Client: What is the starting design, and how does it sit on its target?

Consultant: The target is a bacterial acyltransferase, and the binder is a 64-residue minibinder.

Client: The target sequence is: MEFINPSNISIGDNVVINKKVLLDGRGGKLVIGNNVDIAQEVNIWTLEHDVNDNMHKEKPGDVIIEDFVWIASRVTILPGVKIGKGAVVACGAVVTKDVPSLSIVGGIPARIIGYRKNNLSYKLDYSPWFQ

The starting binder is: DDWWIIEINDRAMIWKTQEKALEALKEMQDYFRSKGYEIEYLTDEEDEKAFEVNGQEVRFRRYQ

In silico complex, binder last:
């Protein structure tokens, strides 16, 4: 996993991070809650560049990942996005806008494709790694 | 702004405090012992531990 400017990154408890995950704190605060599961090759950006600027100037934004969020493999999160409590982001999605709590989003750009039926009473732990 | 991590292969779990990470480590080791595995420490320092279990290296450390 890689942290860019970690002084702007806050991570809660019981957070699982898989290989080749990138967490970017350069453009703003990245806040990750508790019981968040981040699969492999996920990139979370707080900084992008303005396509409408001839010099490609920086375009910052905070990112908030609330509790019990599950982000599947190869997802990209763009600056300024809030992912609501218990939301699921499907494999390969590019998230450009806020994701409502308990929603399931997918695609490029990500859209709601369903809703999670879970009471969010679990605690992420090591057990799945050894079963 | 230090985090505490337990790493196994290419996965990590993260906690805000050493106390919570140590609780999780103890639970993990108790689980392995209950399955009949032996835990062999490679390093056992206050702020860094590494051990081998079932052919896998487990590393506990502060992330800075």
């Amino acid at each position: 996993m890689e942290f860019i400017n970690p002084s702007n990154i806050s991570i809660g408890d019981n957070v699982v991070i898989n290989k080749k995950v990138l967490l970017d704190g350069r453009g703003g605060k990245l806040v990750i809650g508790n019981n968040v599961d981040i699969a492999q090759e996920v990139n979370i950006w707080t900084l992008e560049h303005d396509v409408n600027d001839n010099m490609h100037k920086e375009k910052p934004g905070d990112v908030i990942i609330e509790d019990f969020v599950w982000i599947a493999s190869r997802v990209t999160i763009l600056p300024g996005v809030k992912i609501g409590k218990g939301a699921v982001v499907a494999c390969g999605a590019v998230v450009t806008k806020d994701v409502p709590s308990l929603s399931i989003v997918g695609g490029i750009p990500a859209r709601i494709i369903g809703y999670r039926k879970n009471n969010l009473s679990y605690k992420l732990d090591y057990s799945p790694w050894f079963q | 702004d230090d985090w505490w991590i337990i790493e196994i292969n290419d996965r990590a779990m993260i906690w805000k405090t050493q106390e919570k990470a140590l609780e999780a480590l103890k639970e993990m080791q108790d689980y392995f012992r209950s399955k009949g595995y032996e835990i062999e420490y490679l390093t056992d320092e206050e702020d860094e531990k590494a051990f081998e279990v079932n052919g896998q290296e487990v590393r506990f450390r502060r992330y800075q």

Consultant: The binder's second strand runs along the target's Asn14 to Ile17, joined by backbone hydrogen bonds from Ala12 and Ile14. Binder Trp3 covers target Phe3, Ile9 and Ile11, and binder Lys20 forms a salt bridge with target Asp13. The binder's first helix and Ile8 meet the target's aromatic tail of Tyr126, Trp129 and Phe130. All structures and binding effects here are computed, with nothing measured.

Client: Which way does the first round, p.Ile8Met/p.Ala12Glu, shift affinity?

Consultant: Downward; affinity likely drops. Ile8 lay against target Trp129 and Phe130, and Ala12 paired with target Ile17. The variant has no reliable pose, so neither its contacts nor the responsible mutation can be identified. The starting design stays.

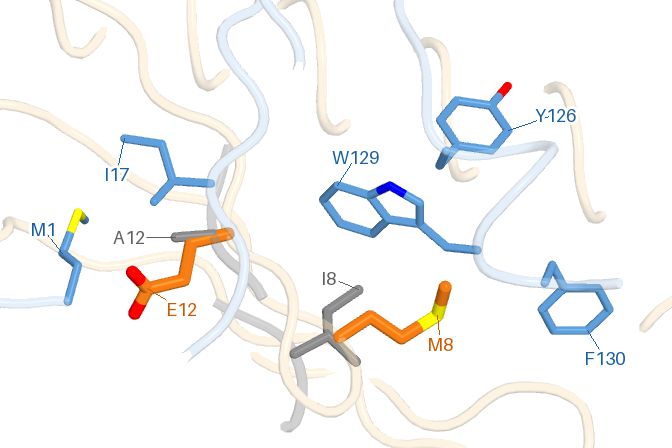
p.Ile8Met/p.Ala12Glu near target Met1, Ile17, Tyr126, Trp129 and Phe130, with old side chains gray, new ones orange and target residues blue. The close-ups each come from a single predicted structure, whose polar contacts are dashed; only those that persist from model to model count as bonds in the text.

Client: Is p.Asp10Pro/p.Phe32Tyr likely to gain or lose affinity?

Consultant: Likely neither. Pro10 still touches target Lys19 but loses the backbone hydrogen bond to it, while Tyr32 keeps the aromatic contact with target Phe130. The pair seems tolerated and is not carried forward.

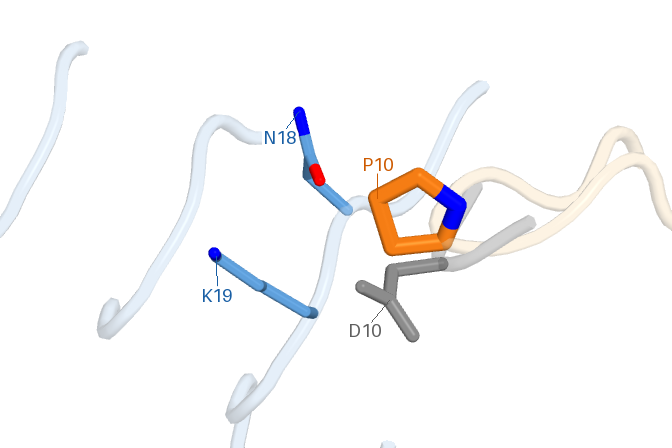
p.Asp10Pro beside target Asn18 and Lys19.

Client: Would p.Arg11Val/p.Tyr31Arg bind any differently?

Consultant: Yes, more strongly, by prediction. Val11 gives up arginine's hydrogen bond to target Asn18 and rests against Asn18 and Tyr126. Residue 31, on the helix, trades target Tyr126 for a salt bridge with Asp125 and contact with Phe130. A compact strand residue and a new charge pair could both help. This becomes the best design so far.

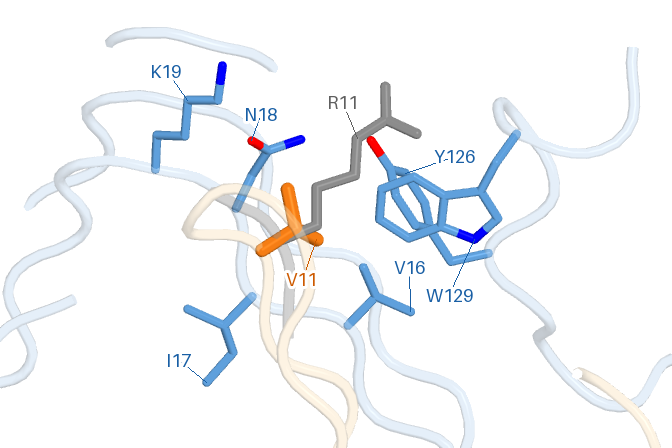
p.Arg11Val among target Val16 to Lys19, Tyr126 and Trp129.

Client: What's p.Met13Gln/p.Lys20Arg likely to do to binding?

Consultant: Likely diminish it. Gln13 keeps methionine's contact with target Tyr126 and adds a hydrogen bond to its backbone, and Arg20 preserves the salt bridge with target Asp13. A polar amide may suit this partly greasy site poorly, though the mutations aren't separated. Both are dropped.

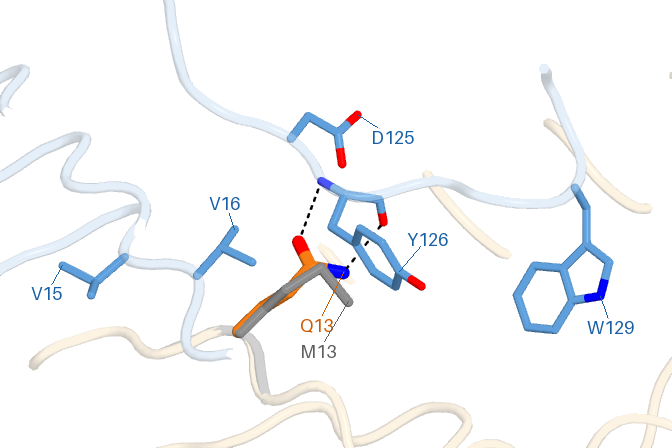
p.Met13Gln near target Val15, Val16, Asp125, Tyr126 and Trp129.

Client: Is p.Ala12Arg/p.Glu27Asp deleterious?

Consultant: No, it is predicted to be neutral, and isn't kept. Arg12 retains the contact with target Met1 and the backbone bond to Ile17, so this position appears to have room for a long side chain. Glu27 only grazed target Lys123, and the shorter Asp27 holds no lasting contact.

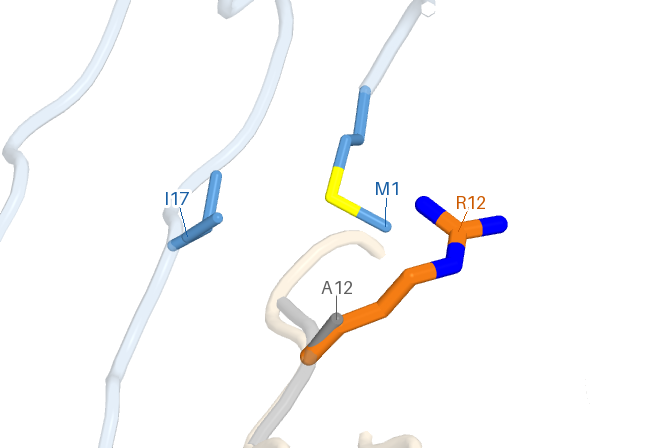
p.Ala12Arg beside target Met1 and Ile17.

Client: In which direction does p.Asp10Ser/p.Val11Ala move affinity?

Consultant: Downward, in the predictions. Asp10 leaned on target Lys19, which Ser10 merely brushes. Ala11 still meets target Asn18 and Tyr126, but has less surface to offer. Losing a negative charge near the lysine or losing bulk could explain it. Neither mutation stays.

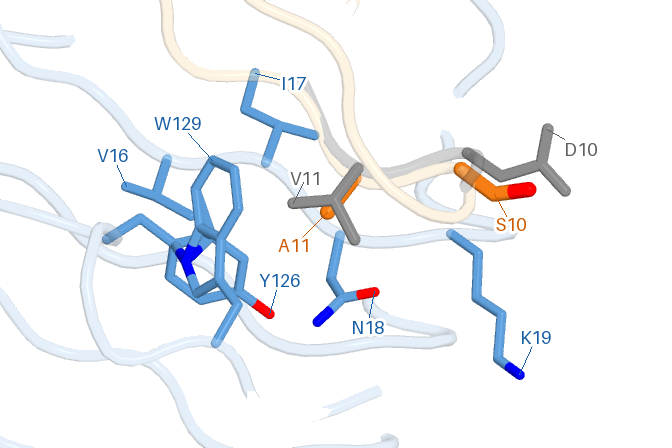
p.Asp10Ser/p.Val11Ala near target Val16 to Lys19, Tyr126 and Trp129.

Client: Should p.Asp10Ser/p.Ile14Glu gain or lose affinity?

Consultant: It is likely to lose a great deal, and is discarded. Ile14 sat against target Met1, Ile11 and Ile17 while its backbone paired with Asn14 and Val15. No dependable pose emerges for the variant. Ser10 also appeared in the previous, milder loss, so I suspect the charge introduced into that hydrophobic patch.

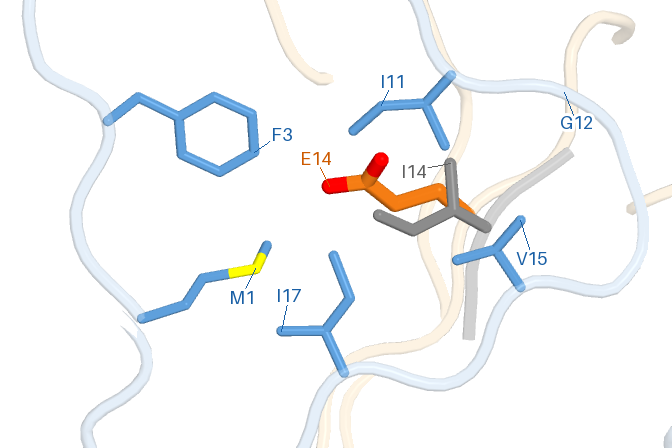
p.Ile14Glu, laid onto the earlier design's pose, near target Met1, Phe3, Ile11, Gly12, Val15 and Ile17.

Client: Would p.Asp10Ala/p.Lys16Pro bind differently from the best design so far?

Consultant: Yes, far more weakly, as modelled. Ala10 still touches target Lys19. Lys16 lay on target Gly12 and Asp13 and made a backbone hydrogen bond to Asp13, whereas Pro16 hardly reaches them. Binder Ile14 also loses its bond to target Asn14. Proline, with no amide hydrogen, plausibly frays the strand pairing. The pair is set aside.

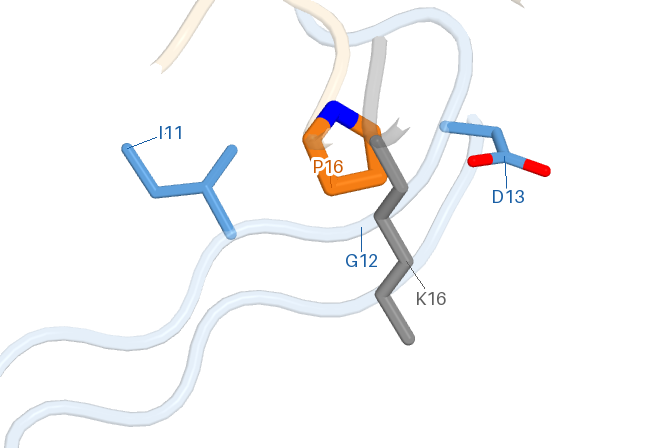
p.Lys16Pro beside target Ile11, Gly12 and Asp13.

Client: What is p.Asp2Asn/p.Asp10Glu likely to do?

Consultant: Likely enhance binding greatly. Residue 2 has no stable target contact before or after, and Glu10 rests on target Lys19 as aspartate did. Elsewhere, binder Ile6 gains target Trp129, Val11 gains Lys19, and Met13 gains Asn14. The longer acid may let the loop settle better, but the local contacts don't explain so large a gain. This is now the best design so far.

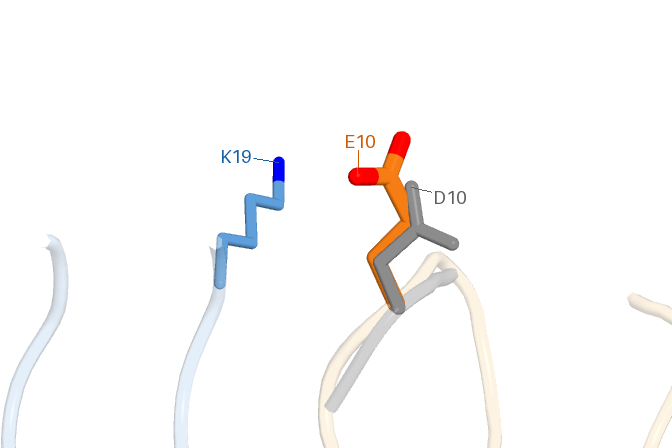
p.Asp10Glu beside target Lys19.

Client: Does p.Arg31Lys/p.Gln56Tyr harm binding?

Consultant: Yes, it is predicted to be deleterious. Lys31 keeps both the salt bridge to target Asp125 and the Phe130 contact, and Tyr56 lies on target Trp129, which glutamine only skimmed. However, the contacts just gained by binder Ile6, Val11 and Met13 disappear, suggesting a shifted fit. Neither is retained.

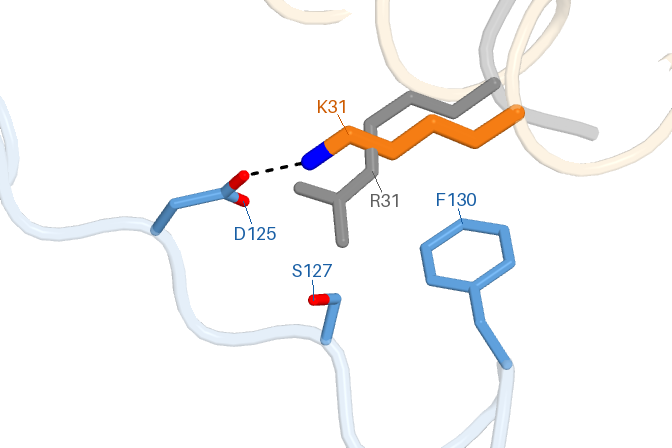
p.Arg31Lys near target Asp125, Ser127 and Phe130.

Client: Which way does affinity go with p.Phe32Leu/p.Gln56Val?

Consultant: It likely drops. Leu32 touches target Trp129 and Phe130 as phenylalanine did, and Val56 now reaches Trp129, but binder Ile6 and Val11 lose that ring. Since Tyr32 seemed tolerated, an aromatic side chain may fit best here, though residue 56 could also be responsible. The best design so far stands.

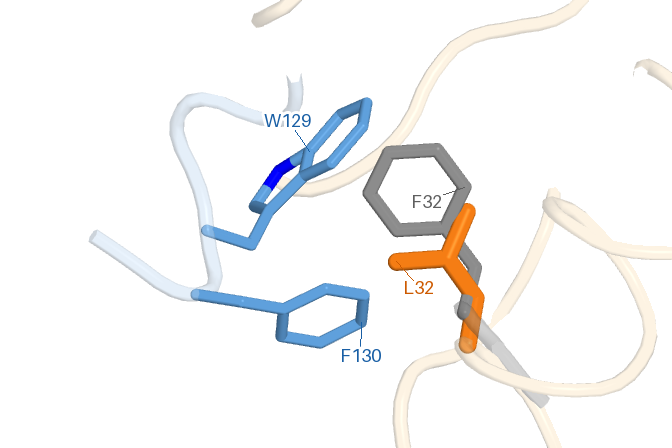
p.Phe32Leu against target Trp129 and Phe130.

Client: Is p.Ile8Leu/p.Tyr37Leu set to gain affinity or lose it?

Consultant: Likely to lose it heavily. Residue 8, on the first strand, switches from target Trp129 to Phe130, and binder Ile6 and Val11 lose Trp129 too. Leu37 gives up a faint touch on target Gln131. Isoleucine's branching may matter for shaping the tryptophan's seat. Both mutations are dropped.

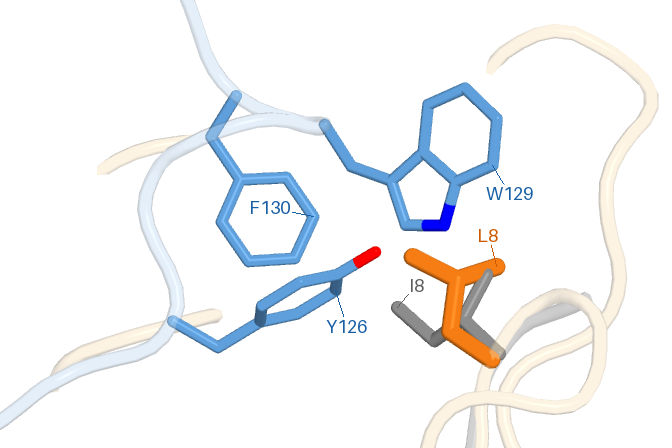
p.Ile8Leu near target Tyr126, Trp129 and Phe130.

Client: Would p.Val11Ala/p.Lys35Arg change how tightly it binds?

Consultant: Yes, it is expected to bind much more weakly. Ala11 keeps target Asn18 and Tyr126 but falls short of Lys19 and Trp129. Lys35, on the helix, hydrogen-bonded to the backbone of target Phe130, a residue Arg35 scarcely touches. Either loss could loosen the hold on the tail, and neither mutation is kept.

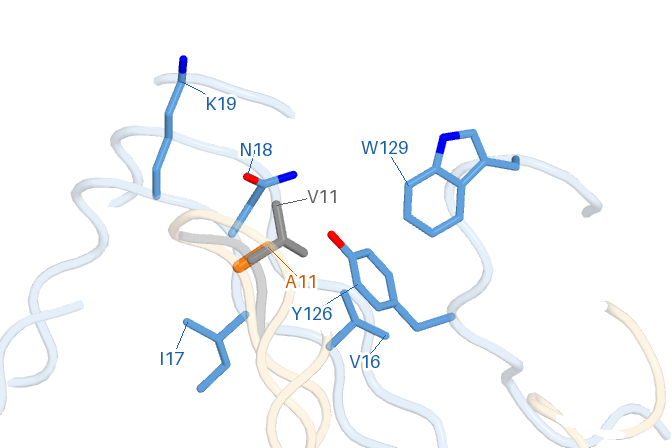
p.Val11Ala among target Val16 to Lys19, Tyr126 and Trp129.

Client: What's the likely effect of p.Ile5Trp/p.Arg31Met?

Consultant: It likely diminishes binding sharply. Trp5 makes fuller contact with target Met1 than isoleucine did. Uncharged Met31, though, forfeits the salt bridge to target Asp125 and most contact with Phe130. That fits a role for the charge, although the Lys31 variant suggests charge alone may not suffice. The pair is discarded.

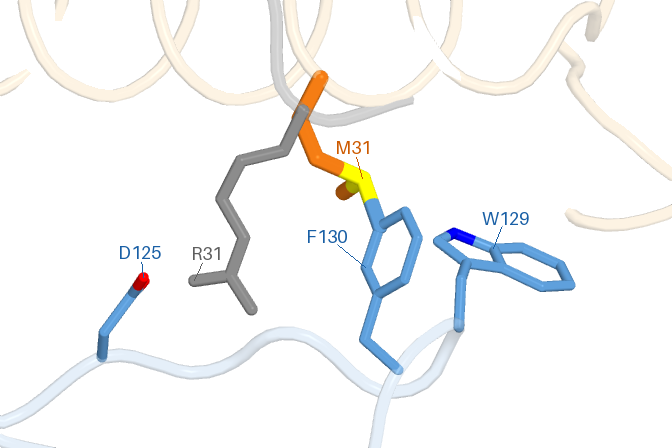
p.Arg31Met near target Asp125, Trp129 and Phe130.

Client: Is p.Val11Arg/p.Asn54Asp detrimental?

Consultant: Yes, severely so in the predictions. Arg11 recovers its original hydrogen bond to target Asn18 but abandons Lys19, Tyr126 and Trp129. Asp54 loses only a glancing contact with target Gln131. Valine's snug packing seems worth more than that polar bond, and the best design so far is unchanged.

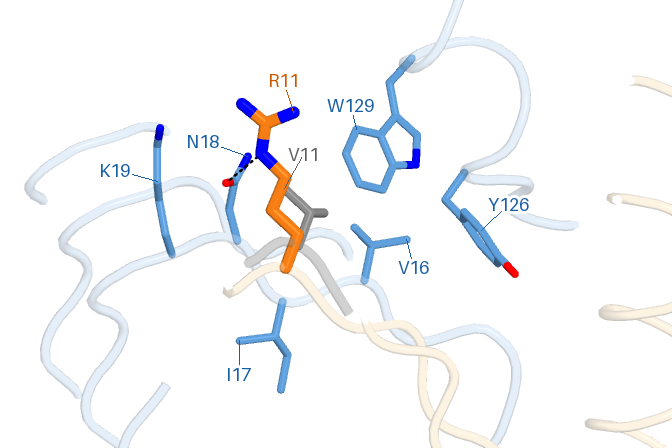
p.Val11Arg among target Val16 to Lys19, Tyr126 and Trp129.

Client: Does p.Lys16Arg/p.Phe32Ser send affinity up or down?

Consultant: Likely down. Arg16 keeps the backbone bond to target Asp13 and adds a hydrogen bond to the backbone of Ile11. Ser32 replaces packing on target Trp129 and Phe130 with a hydrogen bond to Trp129. The new bonds probably don't repay the missing ring, and both mutations are left behind.

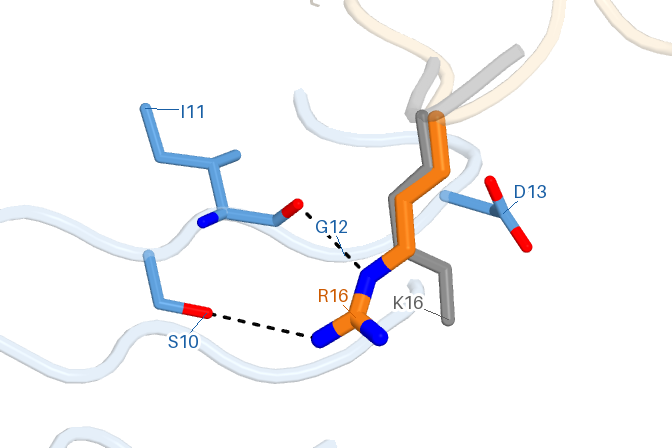
p.Lys16Arg beside target Ser10, Ile11, Gly12 and Asp13.

Client: Would you expect a gain or a loss from p.Lys35Arg/p.Arg61Leu?

Consultant: A large predicted loss, so it isn't adopted. Arg35 again lacks lysine's bond to target Phe130, and just brushes Gln131. Residue 61 has no steady contact in either form. Both Arg35 variants fare badly, which points toward lysine, though an effect of Leu61 on the fold can't be excluded.

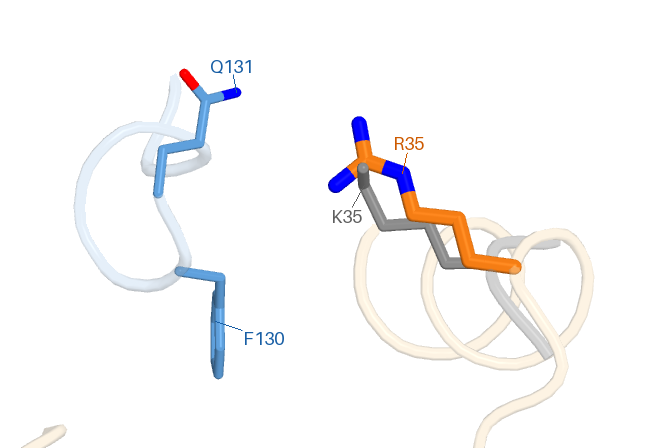
p.Lys35Arg near target Phe130 and Gln131.

Client: Would p.Ile6Lys/p.Met28Ser bind any differently?

Consultant: Yes, far more weakly, according to the predictions. Lys6 leaves target Trp129 for a hydrogen bond to the backbone of Tyr126. Ser28, on the helix, loses methionine's hold on target Trp129 and Phe130. Together they probably strip the hydrophobic lining from around those rings. Neither is carried forward.

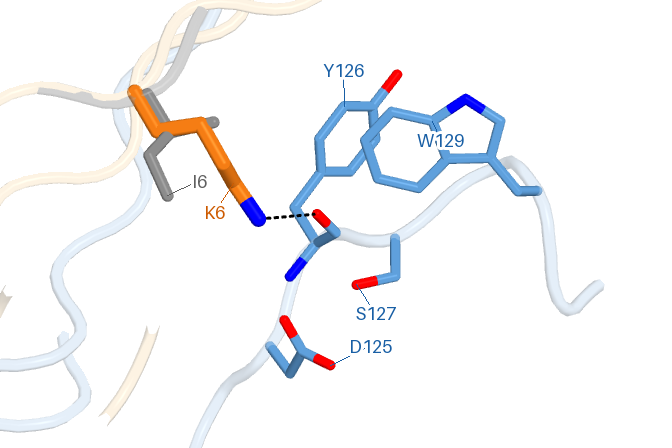
p.Ile6Lys near target Asp125, Tyr126, Ser127 and Trp129.

Client: Which design comes out best overall?

Consultant: The one carrying p.Asp2Asn/p.Asp10Glu/p.Arg11Val/p.Tyr31Arg. It is predicted to bind far better than the start, with a confidently modelled interface.

Its sequence is: DNWWIIEINEVAMIWKTQEKALEALKEMQDRFRSKGYEIEYLTDEEDEKAFEVNGQEVRFRRYQ

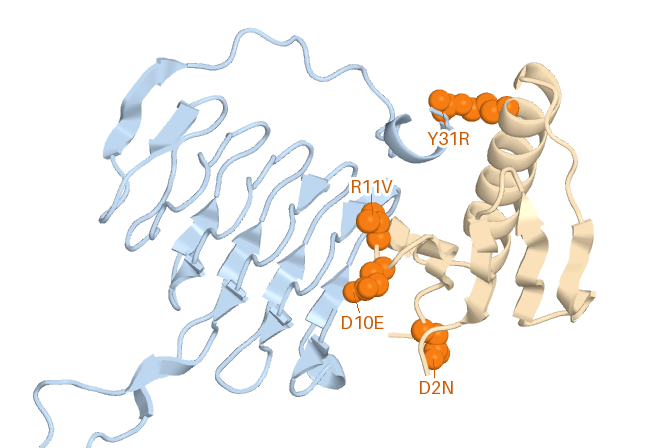
The final complex, with the target pale blue, the binder pale orange and side chains that differ from the start as orange spheres.

Client: So what does this target want from a binder?

Consultant: The predictions favor a strand paired with target Asn14 to Ile17, with hydrophobic binder Ile14 against target Ile11 and Ile17, and binder Trp3 covering the patch around Phe3. They also favor a hydrophobic cradle for target Trp129 and Phe130, built from binder Ile6, Ile8, Val11, Met13, Met28 and an aromatic residue 32.

Around that core, they favor binder Glu10 beside target Lys19, Lys20 with Asp13, Arg31 with Asp125, and Lys35 at the Phe130 backbone. Position 12 seems more forgiving, at least of arginine.

They disfavor charge at binder position 14, proline at 16, alanine or arginine at 11, and trading the cradle's packing for hydrogen bonds. Even conservative swaps at 8, 31 and 35 appear in weaker predicted binders. Since every round paired its mutations, these single-position preferences remain inferences.